Researcher: The design is a helical minibinder of 83 residues, and its target is a phage XkdN-like protein from Desulfosporosinus, possibly just one domain of it.

Target sequence: MLPVIYKLDQDRTLKLGFRGIARLEKVFGANVDKWNLKELSFEQIAEILAEALRREIPDITADKVMDLVDDYSDINTAIKKTFECINETFGKNEETAVEKSQTTPPEVVN

Starting design: SEEIERLIREAERLLREGDRRARGSPTLRKHVEFNRREFREALEAYRSGRVSPREALKEFEQLILRIEYMLNVIIRQAEAAAQ

Folding the sequences together gives this model.
Amino acid sequence: MLPVIYKLDQDRTLKLGFRGIARLEKVFGANVDKWNLKELSFEQIAEILAEALRREIPDITADKVMDLVDDYSDINTAIKKTFECINETFGKNEETAVEKSQTTPPEVVN
Amino acid sequence: SEEIERLIREAERLLREGDRRARGSPTLRKHVEFNRREFREALEAYRSGRVSPREALKEFEQLILRIEYMLNVIIRQAEAAAQ
């Protein structure tokens, strides 16, 4: 799984772990497989980014995320980074591990 | 590959839909241009061989998702606000 770096007030690592996903499911009132990514509200984007930033900014909130995006970024980049983070969390990232270690096969099994 | 070429055609179609719906709005045109630039970069990386077909596939799937978000949320909300 590749790190997702989002340049805000500084380069921040986005990471959405199991706990973050569980919290988002409670906030959205729906399991992650029912999220319609094509229809997420801007508020939902901010909530996802807040959970992804919490490891670096423990008291982050969606409101603070919106401030950071307004001050240091833009809405298009925020959307891109949100979808990158979701894809790295739920995507077929085992392909990336296999590709990087094609010359060292024993570790690749998953 | 066949699948990648289908995604390229789909991205082009969706971006043209964005062009049409953003007509007359500088703000909406900026959103379309952002996604078009991302598409051009992905296309260049694929056609030049700088990325593997597997990585290109992932990138085009991500691009289509973002272009669809632009159409379904950003542009649709602006159209509703203009009513």
């Amino acid at each position: 799984m590749l790190p997702v770096i989002y340049k805000l007030d500084q380069d921040r690592t986005l990471k959405l772990g199991f706990r973050g996903i569980a919290r988002l499911e409670k906030v959205f009132g729906a399991n992650v497989d029912k999220w319609n990514l094509k229809e997420l509200s801007f508020e939902q984007i901010a909530e996802i980014l807040a959970e992804a930033l919490r490891r670096e900014i423990p008291d982050i909130t969606a409101d603070k995320v919106m401030d950071l995006v307004d001050d240091y970024s833009d809405i298009n980049t925020a959307i891109k980074k949100t979808f990158e983070c979701i894809n790295e969390t739920f995507g077929k990232n085992e392909e990336t591990a296999v590709e990087k270690s094609q010359t060292t096969p024993p570790e690749v099994v998953n | 590959s066949e699948e990648i070429e289908r995604l390229i055609r789909e991205a082009e179609r969706l971006l043209r839909e964005g062009d049409r719906r953003a007509r007359g709005s500088p703000t909406l045109r900026k959103h379309v241009e952002f996604n078009r630039r991302e598409f051009r970069e992905a296309l260049e990386a694929y056609r030049s061989g700088r990325v593997s077909p597997r990585e290109a596939l992932k990138e085009f799937e991500q691009l289509i998702l973002r272009i669809e978000y632009m159409l379904n949320v950003i542009i649709r909300q602006a159209e509703a606000a203009a009513q």

How does the binder sit?

Modeller: All structures and binding outcomes here are computed, not measured. Binder helix 3 supplies most of the interface. Its Y69 lies against target K38, L40, F42, I79 and F83 and hydrogen bonds to the L40 backbone. Nearby, binder L65 meets target L37, K38 and F83, binder R66 rests on target K80 and F83, and binder Q62 touches target N87. Binder V73 and I74 cover target F42, while binder E68 and R76 form salt bridges with target K38 and E39, respectively. From helix 2, binder H31 and F34 engage target N76, and binder E38 pairs with target K80.

Researcher: Each candidate mutates the incumbent, the best binder so far, and is compared with it. What does Y69→F do?

Modeller: Predicted affinity is far lower. The ring keeps its neighbours and also reaches target I45, but without the hydroxyl it cannot hydrogen bond to the target L40 backbone. Extra hydrophobic contact apparently does not replace that bond.

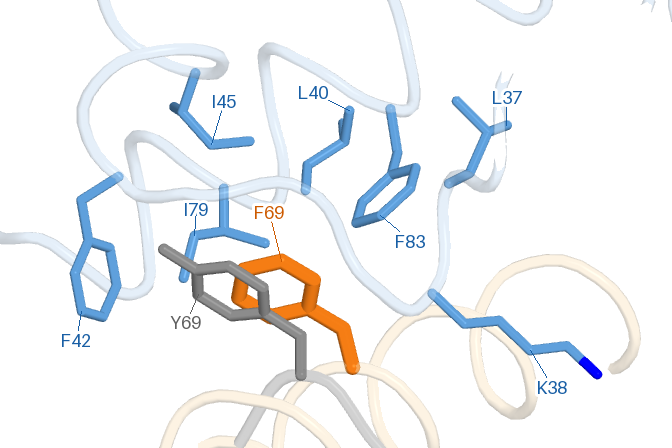
Y69→F, with the old side chain gray, the new one orange, and target residues including L40, F42 and I45 blue. In every panel, a dashed line is a polar contact in that particular model; the description keeps to bonds found in a majority of the models.

Researcher: And F34→D, on helix 2?

Modeller: It ranks lower. Phenylalanine lies against target N76, whereas aspartate hydrogen bonds to it. That bond probably repays neither the lost ring contact nor the cost of drawing water away from a charge.

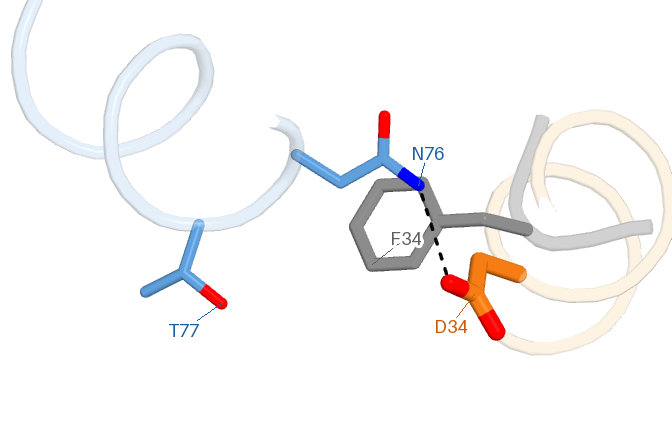
F34→D beside target N76 and T77.

Researcher: What about E38→L + V73→A?

Modeller: The modelled interface deteriorates sharply, and the binder has no reliable placement. Leucine cannot keep the salt bridge to target K80, and alanine offers less surface where valine meets target E39 and F42. Either loss could be responsible.

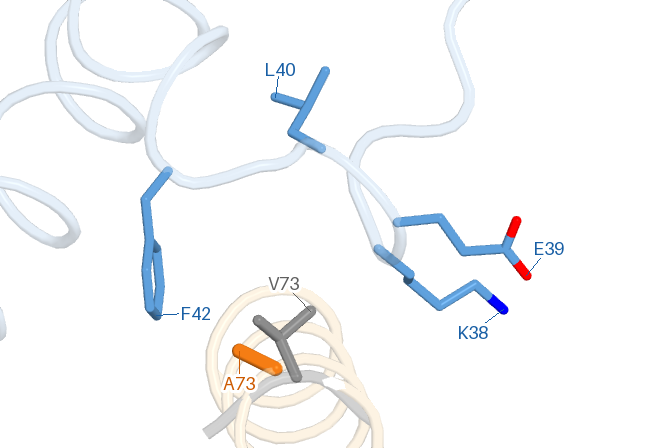
V73→A near target E39, L40 and F42.

Researcher: How does F34→W + E38→Y fare?

Modeller: It ranks far lower, again without a dependable pose. Both helix 2 side chains grow, and the charge facing target K80 disappears. Crowding near target N76 and the missing salt bridge are both plausible causes, but they cannot be separated.

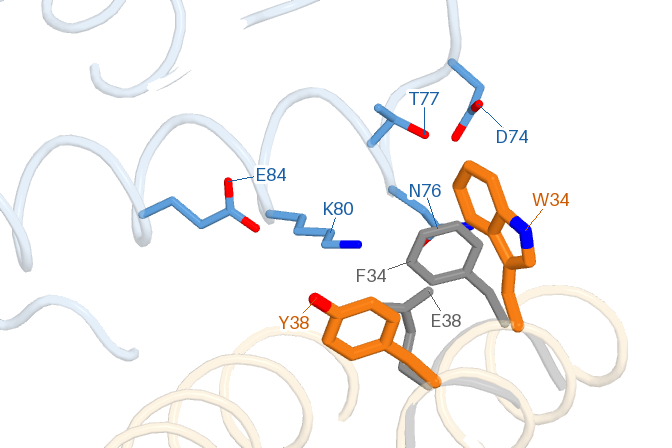
F34→W + E38→Y laid onto the earlier design's pose, near target N76, T77 and K80.

Researcher: What happens with R54→F?

Modeller: Predicted affinity is essentially unchanged. In this background neither residue at this helix 3 position holds a lasting contact with the target. The starting design remains the incumbent.

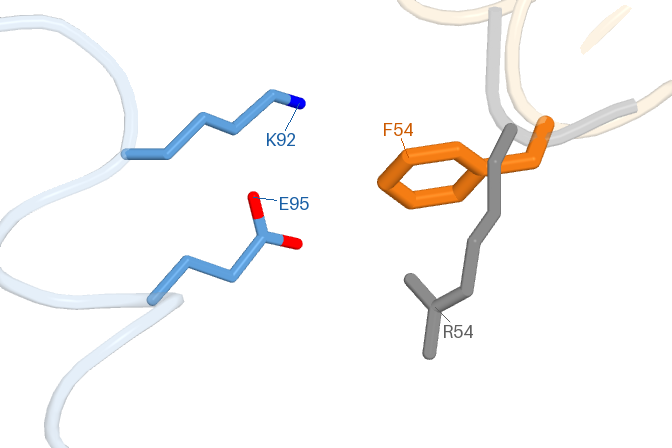
R54→F with target K92 and E95.

Researcher: And Y69→H?

Modeller: Predicted affinity is higher, and this becomes the incumbent. Histidine keeps the hydrogen bond to the target L40 backbone and the packing against target K38, L40, I79 and F83. It gives up target F42, while binder N72 gains contact with target E39. A smaller polar ring may satisfy the backbone while letting the helix settle more comfortably.

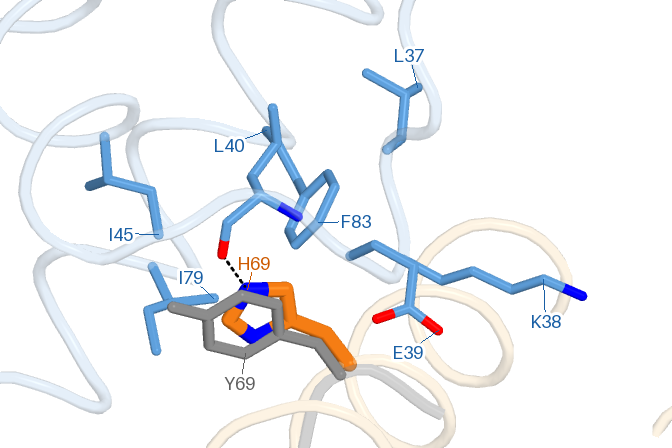
Y69→H among target K38, E39, L40, I79 and F83.

Researcher: What does Q62→G + H69→F give?

Modeller: The pair is predicted to be very damaging. Glycine loses the contact with target N87 and may loosen the helix. Phenylalanine adds target F42 and I45 but forfeits the backbone hydrogen bond, as it does in Y69→F. A salt bridge appearing between binder K58 and target E88 does not rescue the candidate.

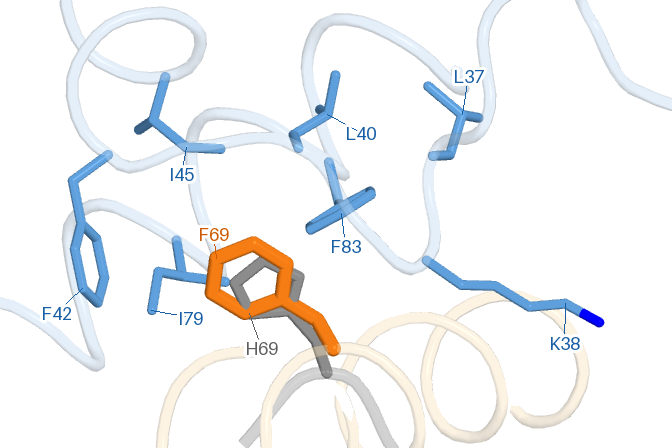
H69→F among target L40, F42, I45 and F83.

Researcher: How about E68→M?

Modeller: The modelled interface deteriorates. Methionine still leans on target K38, but the pose shifts: binder Q62 leaves target N87, and binder N72 and V73 leave target E39. A negative charge near the lysine may help hold the helix in place.

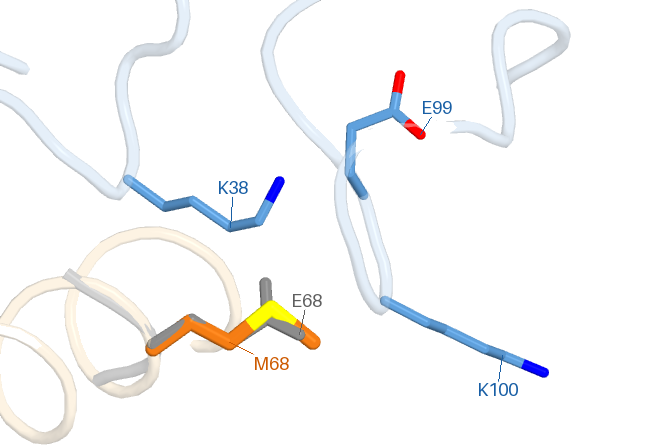
E68→M near target K38, E99 and K100, with the old binder laid onto the new pose.

Researcher: And R66→Y?

Modeller: It ranks much lower. Tyrosine touches target K80 and F83 just as arginine does, so the contacts do not explain the drop. A rigid ring may fit there less well than a flexible chain.

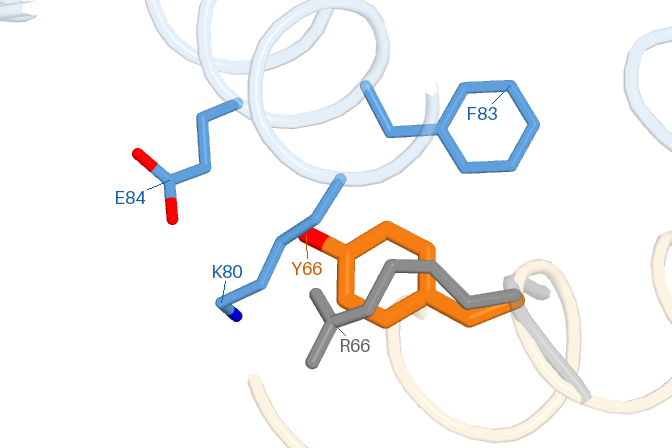
R66→Y beside target K80, F83 and E84.

Researcher: What comes of H69→R?

Modeller: Predicted affinity is far lower, and no trustworthy pose emerges. Arginine can donate hydrogen bonds, but it is long and charged. It probably cannot reach the target L40 backbone as histidine does while also fitting beside hydrophobic target I79 and F83.

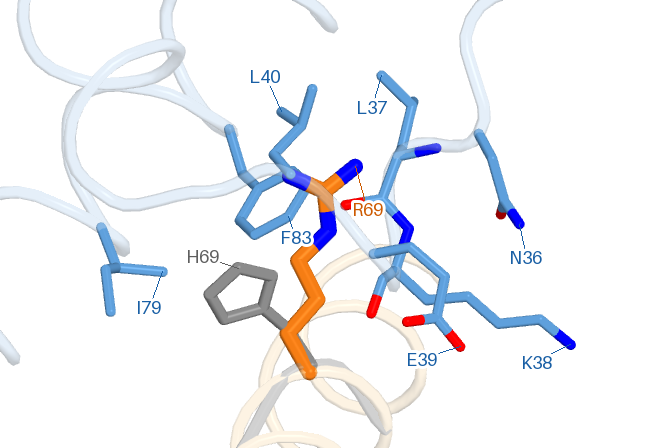
H69→R laid onto the earlier design's pose, near target K38, L40, I79 and F83.

Researcher: How does E61→R + Q62→L fare?

Modeller: The modelled interface improves, and both mutations join H69 in the incumbent. Binder E61 has no steady partner, whereas R61 reaches target V98. Binder L62 keeps the contact with target N87 and adds target F83, plausibly extending the hydrophobic cover over that ring. Neither mutation appears alone, so the gain belongs to the pair.

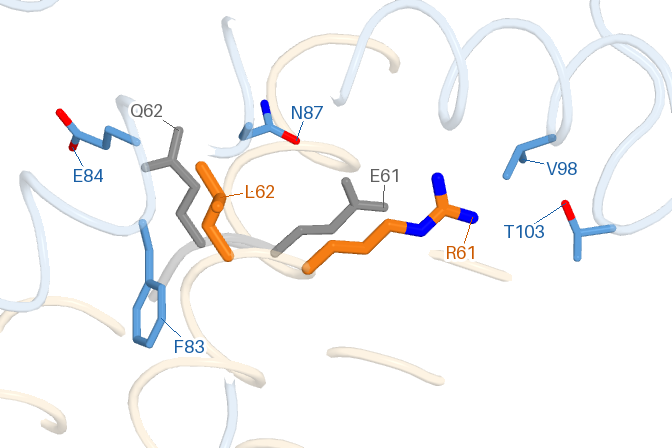
E61→R + Q62→L with target F83, N87 and V98.

Researcher: What about R66→A?

Modeller: It ranks lower. Alanine retains target F83 but no longer reaches target K80, and binder E38 also stops packing against that lysine. Binder E59 forms a salt bridge with it, while binder L62 trades target N87 for K80 and E84. These adjustments seem not to make up for arginine's long side chain.

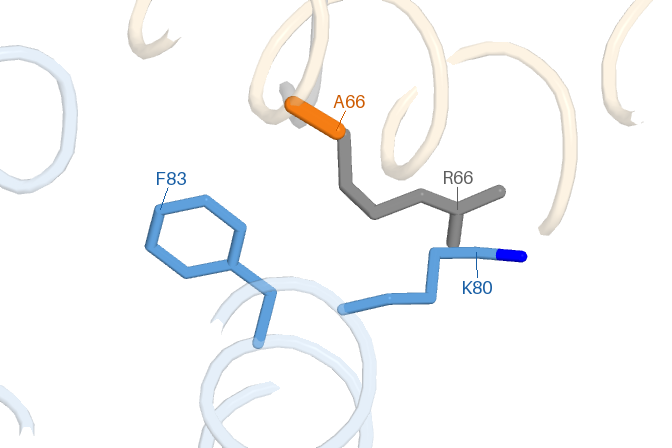
R66→A beside target K80 and F83.

Researcher: And I4→V?

Modeller: It is predicted to be tolerated, with no clear gain, so the incumbent stays. Neither residue at this helix 1 position maintains contact with the target.

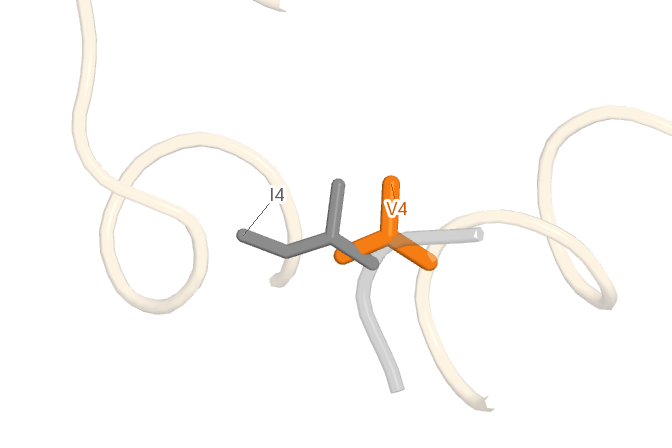
I4→V, with no target residue close enough to draw.

Researcher: What does E38→I + K58→L do?

Modeller: Predicted affinity is much lower. In the incumbent, binder E38 pairs with target K80 and binder K58 with target E88, and both salt bridges vanish. Isoleucine still rests on target K80, now joined by binder F34, while leucine only grazes target T96. Charge pairing probably matters, though each position's share is unknown.

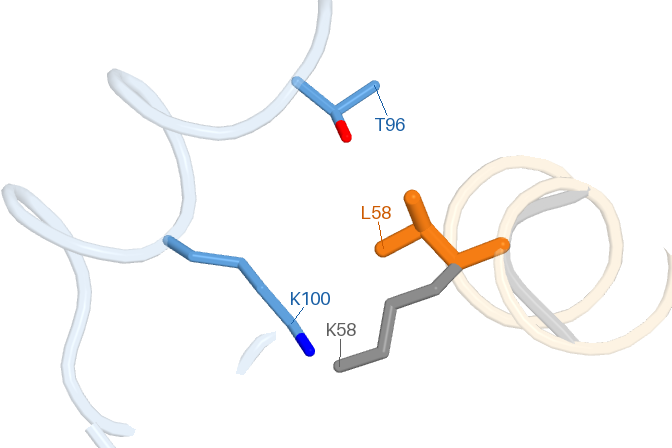
K58→L near target T96 and K100, with the old binder laid onto the new pose.

Researcher: How about K58→R + E68→Y?

Modeller: It ranks about level and is not carried forward. Arginine preserves the salt bridge to target E88. Tyrosine loses the one to target K38 but still lies against that lysine and, in a shifted pose, reaches target P106. New packing may offset the lost charge, or the two mutations may offset each other.

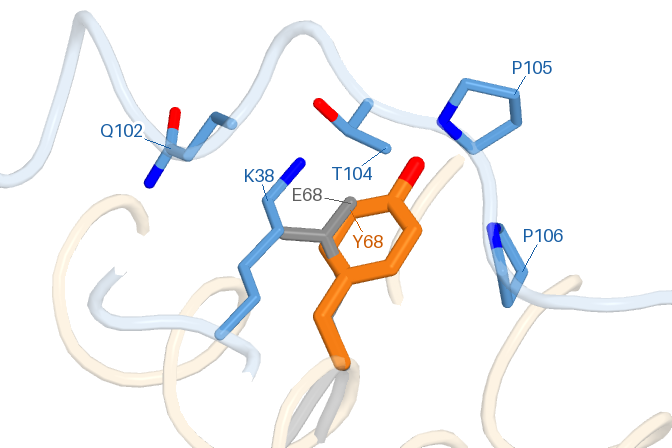
E68→Y near target K38 and P106, with the old binder laid onto the new pose.

Researcher: What happens with S1→Y?

Modeller: It is predicted to be severely damaging. Neither serine nor tyrosine at the binder's N-terminus has a persistent target contact, so the contacts leave this unexplained.

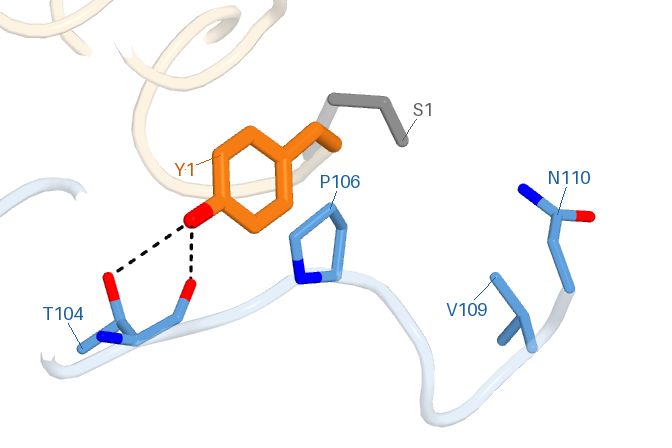
S1→Y with target T104, P106, V109 and N110.

Researcher: And R54→Y?

Modeller: Predicted affinity barely moves, and the incumbent stands. In this background binder R54 forms a salt bridge with target E99. Tyrosine lies against the same glutamate, apparently an even trade.

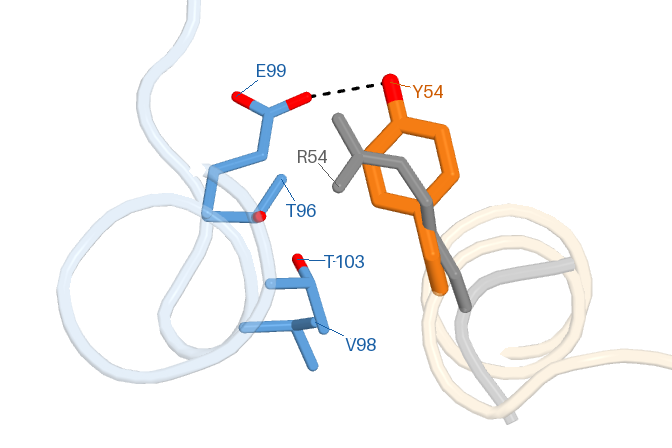
R54→Y near target T96, V98 and E99.

Researcher: Which design is best overall?

Modeller: The one carrying E61→R + Q62→L + Y69→H, which ranks far higher than the start and has a confidently predicted interface.

Its sequence: SEEIERLIREAERLLREGDRRARGSPTLRKHVEFNRREFREALEAYRSGRVSPREALKEFRLLILRIEHMLNVIIRQAEAAAQ

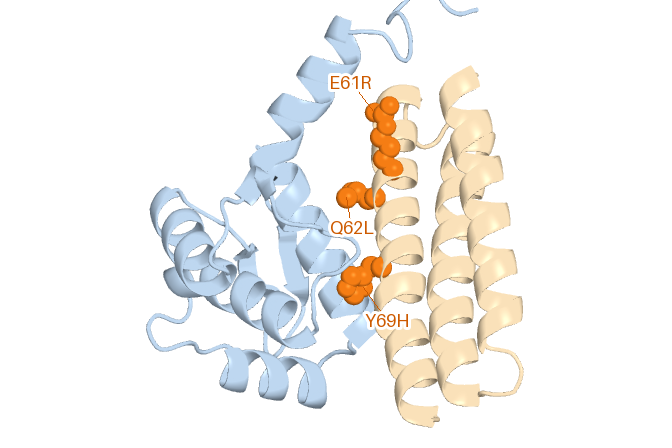
The whole final complex, with the target pale blue, the binder pale orange, and the side chains that differ from the start as orange spheres.

Researcher: What does this target want from a binder?

Modeller: The predictions favor a helix that covers the hydrophobic patch of target L37, L40, F42, I79 and F83 while hydrogen bonding to the L40 backbone. Binder position 69 does best with a ring that can donate that bond, histidine ahead of tyrosine. Phenylalanine and arginine are best avoided there.

Around it, they favor binder L62 on target F83 together with binder R61 on target V98, and arginine over alanine or tyrosine at binder position 66. Binder F34 is preferred to aspartate against target N76. Binder L65, V73 and I74 supply further hydrophobic cover, though none is varied alone.

At the rim, the favored design pairs binder E38, K58, E68 and R76 with target K80, E88, K38 and E39, respectively. Every candidate that removes binder E38 ranks far lower, although always with a second mutation, and methionine at binder position 68 ranks lower. Binder position 54 is more forgiving. Overall, the predictions favor adding packing beside target F83 while keeping the backbone hydrogen bond and most of the surrounding charge pairs.